The binder covered a mostly helical face of the endoribonuclease YoeB from Lactobacillaceae, where basic and hydrophobic side chains lay beside a short stretch of strand.

Target sequence: MNNWHVQAVKSARKDLKKARQSNLNRALMEIIDTLRTNPYAQTQSFEKLTPPAAGKYSRRLNSQHRVVYIIDIPSHTVTILSAWSHYE

Starting nanobody (VHH) sequence: QVQLQESGGGLVQAGGSLRLSCAASGRTYSLANVGWFRQAPGKEREFVAAVALSDGSTYYADSVKGRFTISRDNAKNTVFLQMNSLKPEDTAVYYCAGRVLYGLTSDADDYDYWGKGTQVTVSS

Structure prediction before any mutation:
């Protein structure tokens, strides 16, 4: 059951396009499907990022790149903040 | 993934009507929005209309408002573009596009899947 609206901030647009045009396209689409179904699912190296009060989460596209997002429960909306970022 | 196939293009006289269809197959539950774009020879691709699959809300380019209607039939995984009062300047290849992210947009770069297009020719 798809019950979350998944959107992205404008600044993530270039990174999402890059991921779509790369060998990571399938991984990106699977992450988006997961976010629609359950943005807390314990898959794809799910992680709540530090500091916890920022409310940011990540899932891995591969060993080097992550999708970072926030969850707004009242609106049932997930917002992708970045997609091709190399987090250290 | 998702495949999109347009149909319904053809030759029509000015003032006439035509209905385009966009059939989606594959992982169709992944789509949040479907839009139509068009491209005339020597011009850049331009936005025509979009529909949100969840609630049927729509967004139109100013050049087609009042003449074109976009709609969806989720049971058939199909989106339609009803084109009325056609003008020669509507002549173009019409492309169906699918977006996985929520939010109606006129920016082609926001769409993830594209059909191969169908020719619409409006003669005077």
């Amino acid at each position: 059951m798809n019950n979350w609206h998944v959107q992205a901030v404008k600044s993530a647009r270039k990174d999402l396009k890059k991921a779509r045009q790369s060998n990571l396209n399938r991984a990106l689409m699977e992450i988006i499907d997961t976010l629609r179904t359950n943005p807390y699912a314990q898959t794809q190296s799910f992680e709540k990022l530090t500091p916890p009060a920022a409310g940011k989460y990540s899932r891995r596209l591969n060993s080097q790149h992550r999708v970072v997002y926030i969850i707004d429960i009242p609106s049932h909306t997930v917002t992708i903040l970045s997609a091709w970022s190399h987090y250290e | 993934q998702v495949q999109l196939q347009e149909s319904g293009g053809g030759l029509v006289q000015a003032g006439g009507s035509l209905r385009l269809s966009c059939a989606a197959s594959g992982r169709t539950y992944s789509l949040a929005n479907v839009g139509w774009f068009r491209q005339a020879p020597g011009k850049e691709r331009e936005f025509v209309a979009a529909v949100a699959l969840s609630d049927g809300s729509t967004y139109y380019a100013d050049s087609v408002k009042g003449r074109f209607t976009i709609s969806r039939d989720n049971a058939k995984n199909t989106v339609f573009l009803q084109m009325n009062s056609l003008k020669p300047e509507d002549t173009a290849v019409y492309y169906c596009a699918g977006r996985v992210l929520y939010g109606l947009t006129s920016d082609a770069d926001d769409y993830d899947y594209w059909g191969k297009g169908t020719q619409v020719t409006v003669s005077s």

Numbering runs sequentially along each chain, without an antibody scheme. All structures and binding effects here were computed, not observed. Each step altered the working design, the best binder so far. Replaced residues belong to the binder, and their contact partners to the target.

## Step 1: Position 109

Asp109→Gln replaced a CDR3 residue that had a salt bridge with Lys17 and a backbone hydrogen bond to Arg20. With it in place, the binder was predicted to bind about as well, and the working design stood. Gln109 only grazed Lys17, suggesting that this bridge was dispensable.

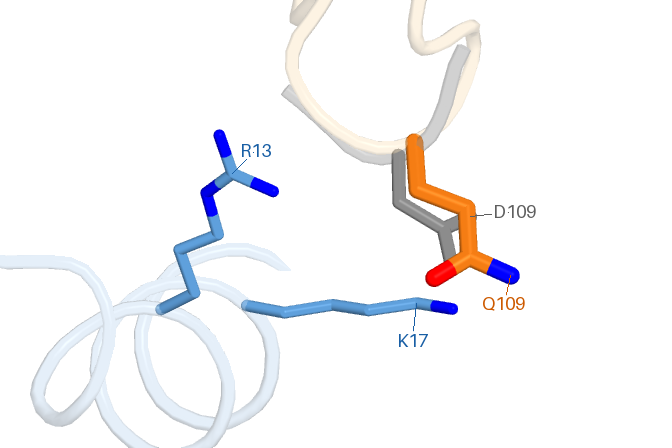
Asp109→Gln near Arg13 and Lys17, with the old side chain gray, the new one orange and target residues blue. In every panel, a dashed line is a polar contact in that particular model; a bond that most other predictions lack is treated as absent in the text.

## Step 2: Position 112

Asp112→Trp changed a CDR3 residue that lay against Arg20 and paired with its charge. The model indicated a better binder, which became the working design. Trp112 packed on Arg20, Leu28, Met29 and Ile32. Burying this greasy helical patch probably outweighed the lost charge pairs, including binder Asp107's with Arg13.

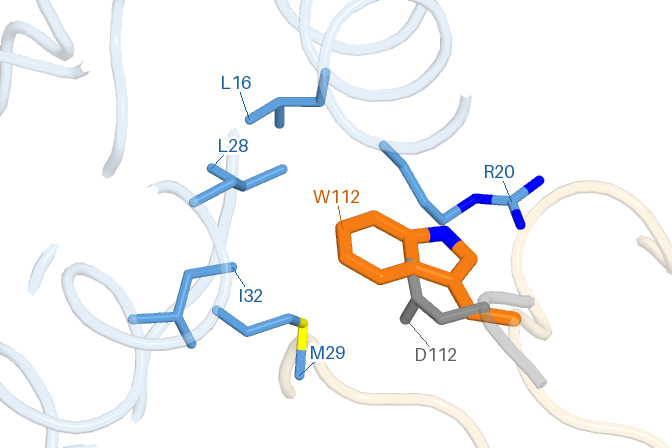
Asp112→Trp beside Leu16, Arg20, Leu28, Met29 and Ile32.

## Step 3: Positions 27, 29 and 112

Arg27→Met and Tyr29→Asn, in CDR1, came with Trp112→Asp. Arg27 had a salt bridge with target Asp33, Tyr29 packed on that same residue, and Trp112 covered the hydrophobic patch. Predicted affinity went down, and the set was dropped. Met27 made no steady contact, Asn29's backbone bonded to Arg36, and Asp112 bridged to Arg20. Uncovering the patch was a likely cost, though not isolated here.

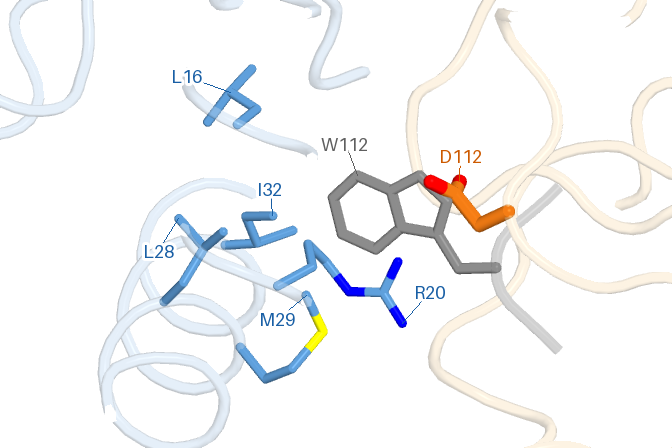
Trp112→Asp beside Leu16, Arg20, Leu28, Met29 and Ile32.

## Step 4: Positions 27 and 30

Arg27→Lys accompanied Ser30→Lys. Both old side chains engaged target Asp33, and Ser30's backbone bonded to Arg36. The variant was expected to bind much as before and was not kept. Lys27 lost contact, while Lys30 bridged to Asp33 and retained the backbone bond, so one charge pair may have substituted for another.

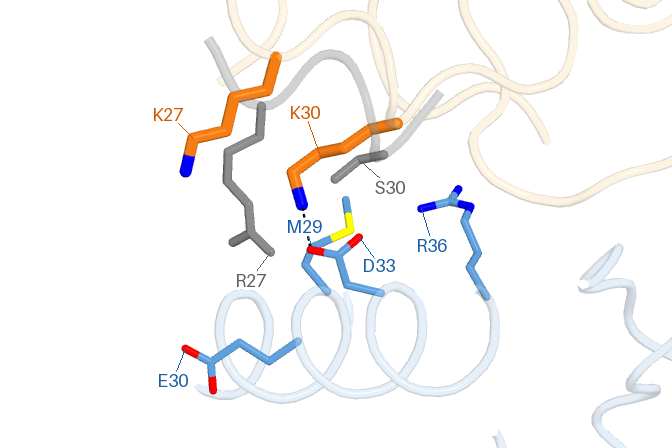
Ser30→Lys and Arg27→Lys near target Met29, Glu30, Asp33 and Arg36.

## Step 5: Position 102

Tyr102→Ser shrank a CDR3 residue that packed on His5 and hydrogen-bonded to Val6, backbone to backbone. The change was computed to be roughly neutral, so tyrosine stayed. Ser102 preserved both contacts and added a bond to Val6's backbone. The aromatic ring was apparently unnecessary.

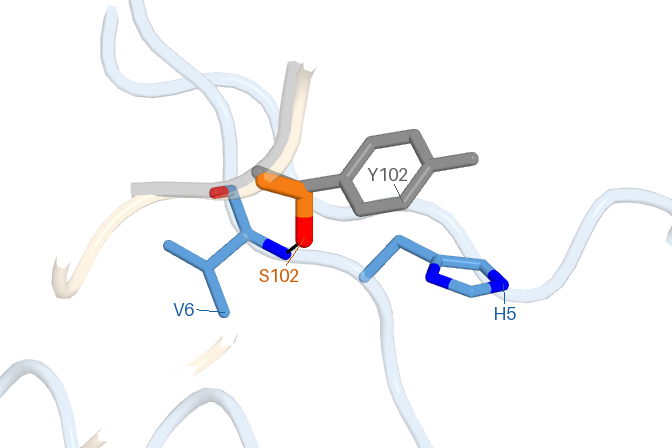
Tyr102→Ser beside His5 and Val6.

## Step 6: Positions 99 and 112

Arg99→Ala was paired with Trp112→Asp. In CDR3, Arg99 sat near the like-charged Arg13, while Trp112 covered the hydrophobic patch. Modelled affinity fell, and neither replacement was retained. Ala99 made no steady contact, Asp112 reached only Arg20, and CDR1 lost bonds to target Asp33. Any relief from repulsion apparently failed to offset the lost packing.

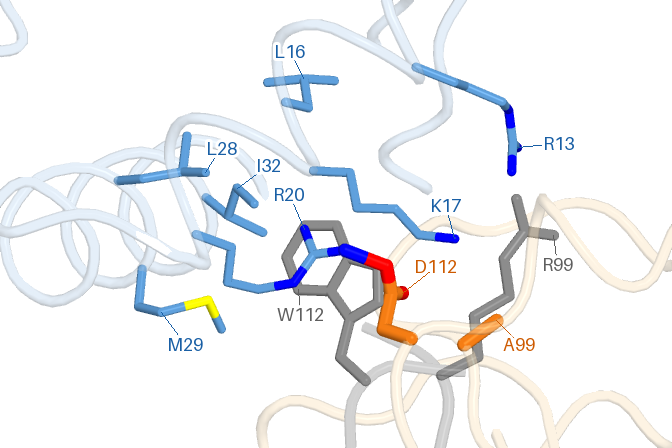
Trp112→Asp and Arg99→Ala near Arg13, Arg20, Leu28, Met29 and Ile32.

## Step 7: Positions 99 and 113

Arg99→Ala again removed the charge near Arg13, now alongside Tyr113→Asp, at a CDR3 residue that packed on target Met29. With both in place, the binder was predicted to bind better, and they entered the working design. Asp113 bridged to Arg20, while Trp112 traded Met29 for Lys17. A less positive loop plausibly suited this basic surface, although the credit could not be divided.

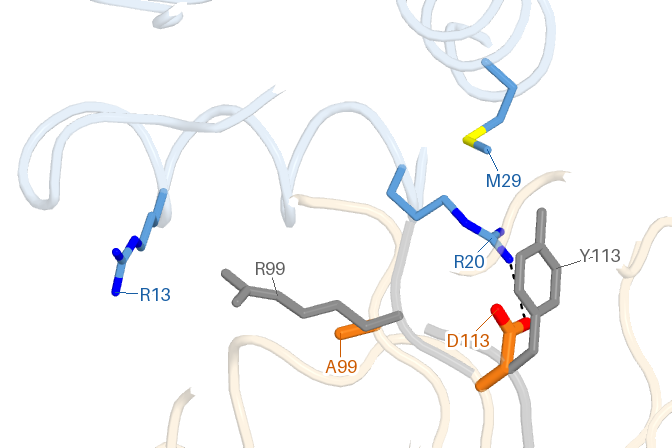
Tyr113→Asp and Arg99→Ala near Arg13, Arg20 and Met29.

## Step 8: Position 101

Leu101→Glu put a charge where CDR3 packed on Val6. The prediction was a far worse binder, and leucine stayed. No reliable binding arrangement emerged. A carboxylate was probably too costly to bury in these nonpolar surroundings.

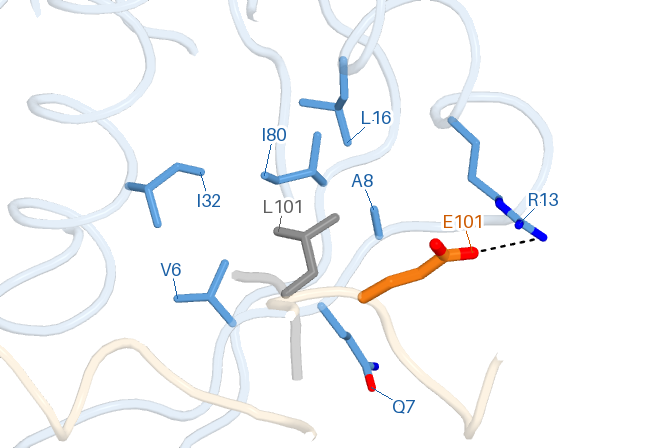
Leu101→Glu among Val6, Ala8, Leu16, Ile32 and Ile80.

## Step 9: Positions 27, 33 and 110

Arg27→Lys, Asn33→Ala and Asp110→His came together. Neither CDR1 residue had a steady contact at this stage, whereas Asp110 in CDR3 packed on Arg13 and bridged to it. Predicted affinity rose, and all three joined the working design. Lys27 and Ala33 made no steady contact, and His110 only brushed Arg13. Elsewhere, binder Leu101 gained Gln7 and Ile32, and Asp107 bridged to Lys10. The loop may have settled better, but no single replacement could be credited.

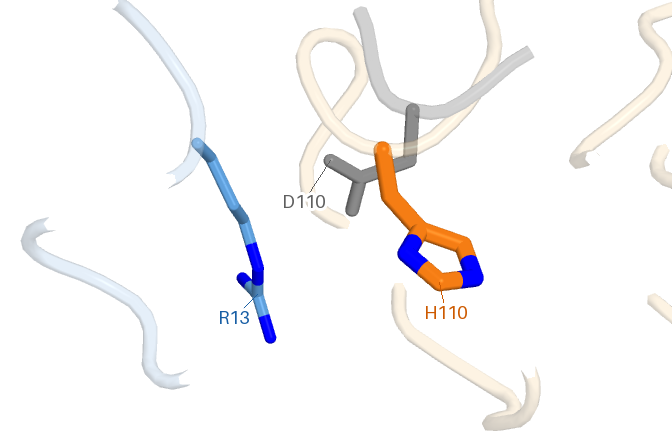
Asp110→His beside Arg13.

## Step 10: Positions 105 and 112

Thr105→Lys came with Trp112→Tyr. Thr105 in CDR3 grazed Arg13, while Trp112 now packed on Leu16, Lys17, Arg20, Leu28 and Ile32. This variant was expected to bind far more weakly and was discarded. Lys105 pressed against Arg13, Tyr112 reached only Arg20 and Met29, and bridges to Lys10 and Lys14 vanished. Repulsion and thinner packing could both have contributed.

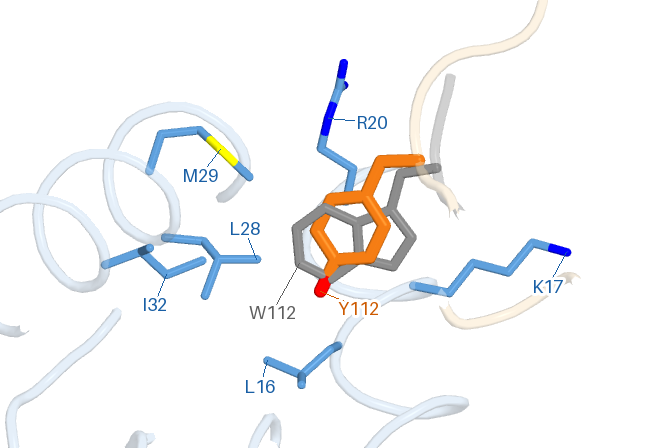
Trp112→Tyr among Leu16, Lys17, Arg20, Leu28, Met29 and Ile32.

## Step 11: Positions 29, 54 and 102

Tyr29→Asn, Ser54→Asp and Tyr102→Lys spanned all three CDRs. Tyr29 no longer had a steady contact, Ser54 skimmed His5, and Tyr102 held His5 and Val6. The model suggested a neutral change, leaving the working design as it was. Each new residue mirrored its predecessor's contacts, again implying that position 102 worked largely through its backbone.

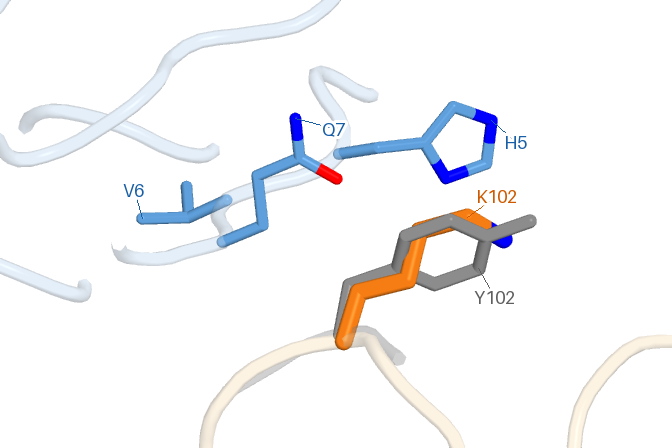
Tyr102→Lys beside His5, Val6 and Gln7.

## Step 12: Positions 105 and 112

Thr105→Ser and Trp112→Glu altered the light touch on Arg13 and the broad packing between the target's helices. Computed affinity dropped sharply, and the pair was rejected. Ser105 made no steady contact, and Glu112 engaged only Arg20. As with aspartate, a salt bridge seemed a poor substitute for tryptophan's bulk, though Ser105 may have shared the blame.

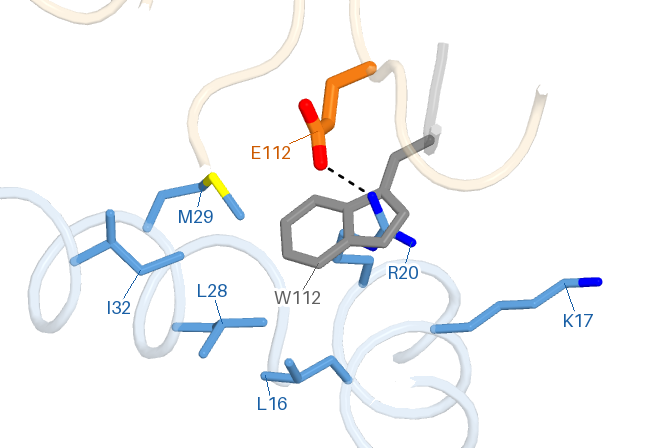
Trp112→Glu among Leu16, Lys17, Arg20, Leu28 and Ile32.

## Step 13: Position 102

Tyr102→Pro changed the residue that lay on His5 and paired with Val6's backbone. With proline in place, predicted binding was far weaker, so tyrosine remained. Pro102 packed on both partners, but the backbone bond disappeared, as did binder Ser30's bond to Arg36. Proline lacks an amide hydrogen and constrains the chain, which probably explained why it differed from serine and lysine.

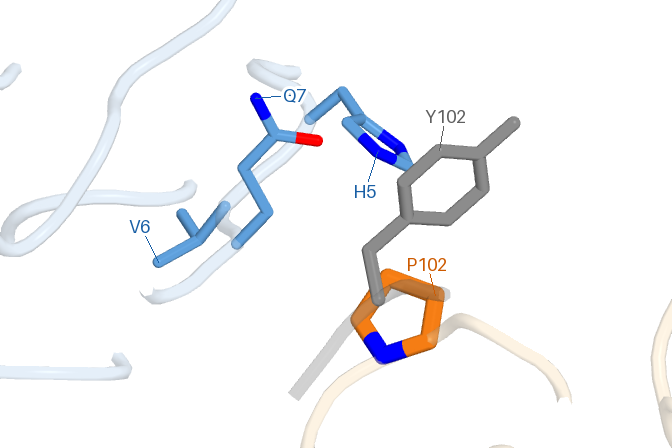
Tyr102→Pro beside His5, Val6 and Gln7.

## Step 14: Positions 105 and 107

Thr105→Phe was combined with Asp107→Ser. Thr105 brushed Arg13, while Asp107 in CDR3 bridged to both Lys10 and Arg13. The model pointed to a much poorer binder, which was set aside. Neither new residue held a steady contact, and binder Asp109 lost its bridge to Lys14. Removing the acid was a plausible cause, but phenylalanine's bulk could also have mattered.

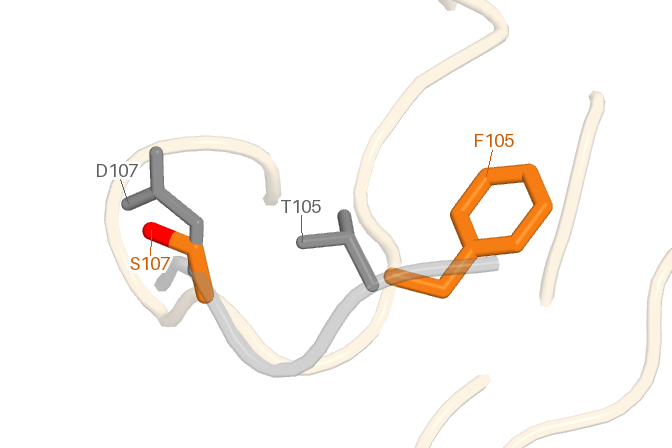
Asp107→Ser and Thr105→Phe, with the old binder laid onto the new pose and no target residue close enough to draw.

## Step 15: Positions 30, 102 and 113

Ser30→Val, Tyr102→Trp and Asp113→Leu changed the residues bonded to Arg36, Val6 and Arg20, respectively. Predicted affinity fell steeply, and none was kept. The model found no dependable placement, so contacts could not explain the result.

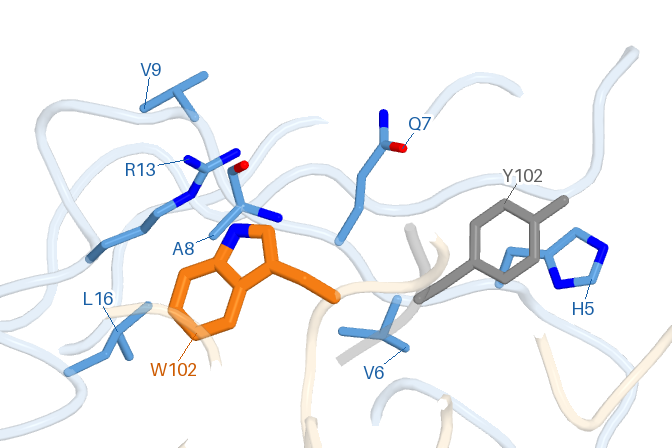
Tyr102→Trp near His5, Val6, Gln7 and Ala8, with the variant laid onto the earlier design's pose.

## Step 16: Positions 30 and 107

Ser30→Tyr and Asp107→Glu enlarged the residue whose backbone bonded to Arg36 and the acid that bridged Lys10 and Arg13. The variant was expected to bind far worse and was not adopted. Its position on the target was uncertain. Since the charge was preserved, size or geometry at either site may have been responsible.

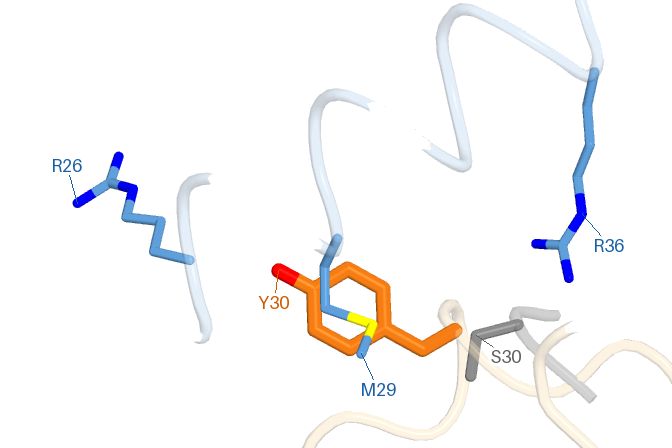
Ser30→Tyr near target Arg26, Met29 and Arg36.

## Step 17: Positions 30, 102 and 107

Ser30→Asn, Tyr102→Arg and Asp107→Gln altered the contacts with Arg36, with His5 and Val6, and with Lys10 and Arg13, respectively. The prediction was a much worse binder, and the working design stood. Arg102 kept the strand pairing and added Gln7 and Thr77, but Asn30 only grazed target Asp33 and Arg36, and Gln107 scarcely reached Arg13. Those losses plausibly outweighed the additions.

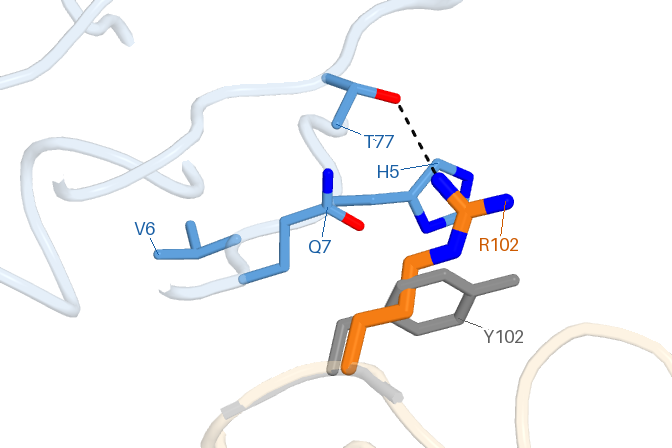
Tyr102→Arg beside His5, Val6, Gln7 and Thr77.

## What the predictions favored

The best design came from step 9 and carried Arg27→Lys, Asn33→Ala, Arg99→Ala, Asp110→His, Asp112→Trp and Tyr113→Asp. It had a confidently modelled interface and was predicted to bind far better than the start.

Final sequence: QVQLQESGGGLVQAGGSLRLSCAASGKTYSLAAVGWFRQAPGKEREFVAAVALSDGSTYYADSVKGRFTISRDNAKNTVFLQMNSLKPEDTAVYYCAGAVLYGLTSDADHYWDWGKGTQVTVSS

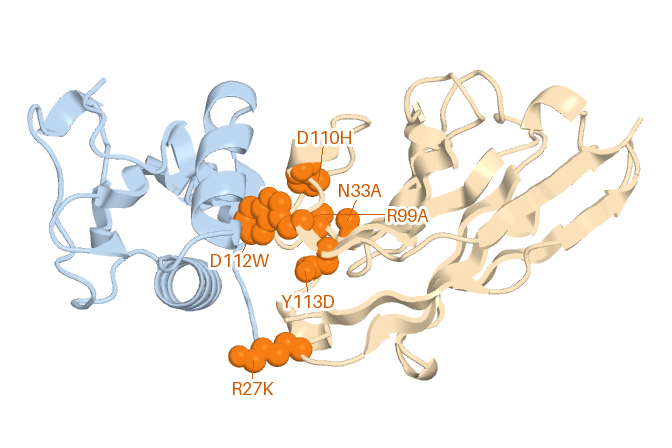
The final complex, with the target pale blue, the binder pale orange and side chains that differ from the start as orange spheres.

The predictions favored a hydrophobic core carried by CDR3. Trp112 covered target Leu16, Leu28 and Ile32 along with Lys17 and Arg20, while Val100 packed on Met29 and Ile32, and Leu101 on Val6, Gln7 and Ile32. Position 102 accepted varied side chains but appeared to need its backbone bond to Val6. In CDR1, Ser30's backbone held Arg36.

Around that core, the models favored selected acids: Asp107 facing target Lys10 and Arg13, and Asp113 facing Arg20, although neither was tested alone. The acids at 109 and 110 seemed more expendable. The clearest things to avoid were glutamate at 101, proline at 102 and acids at 112. More tentatively, the predictions also discouraged positive charge at 99 or 105 near Arg13, and disturbing Asp107.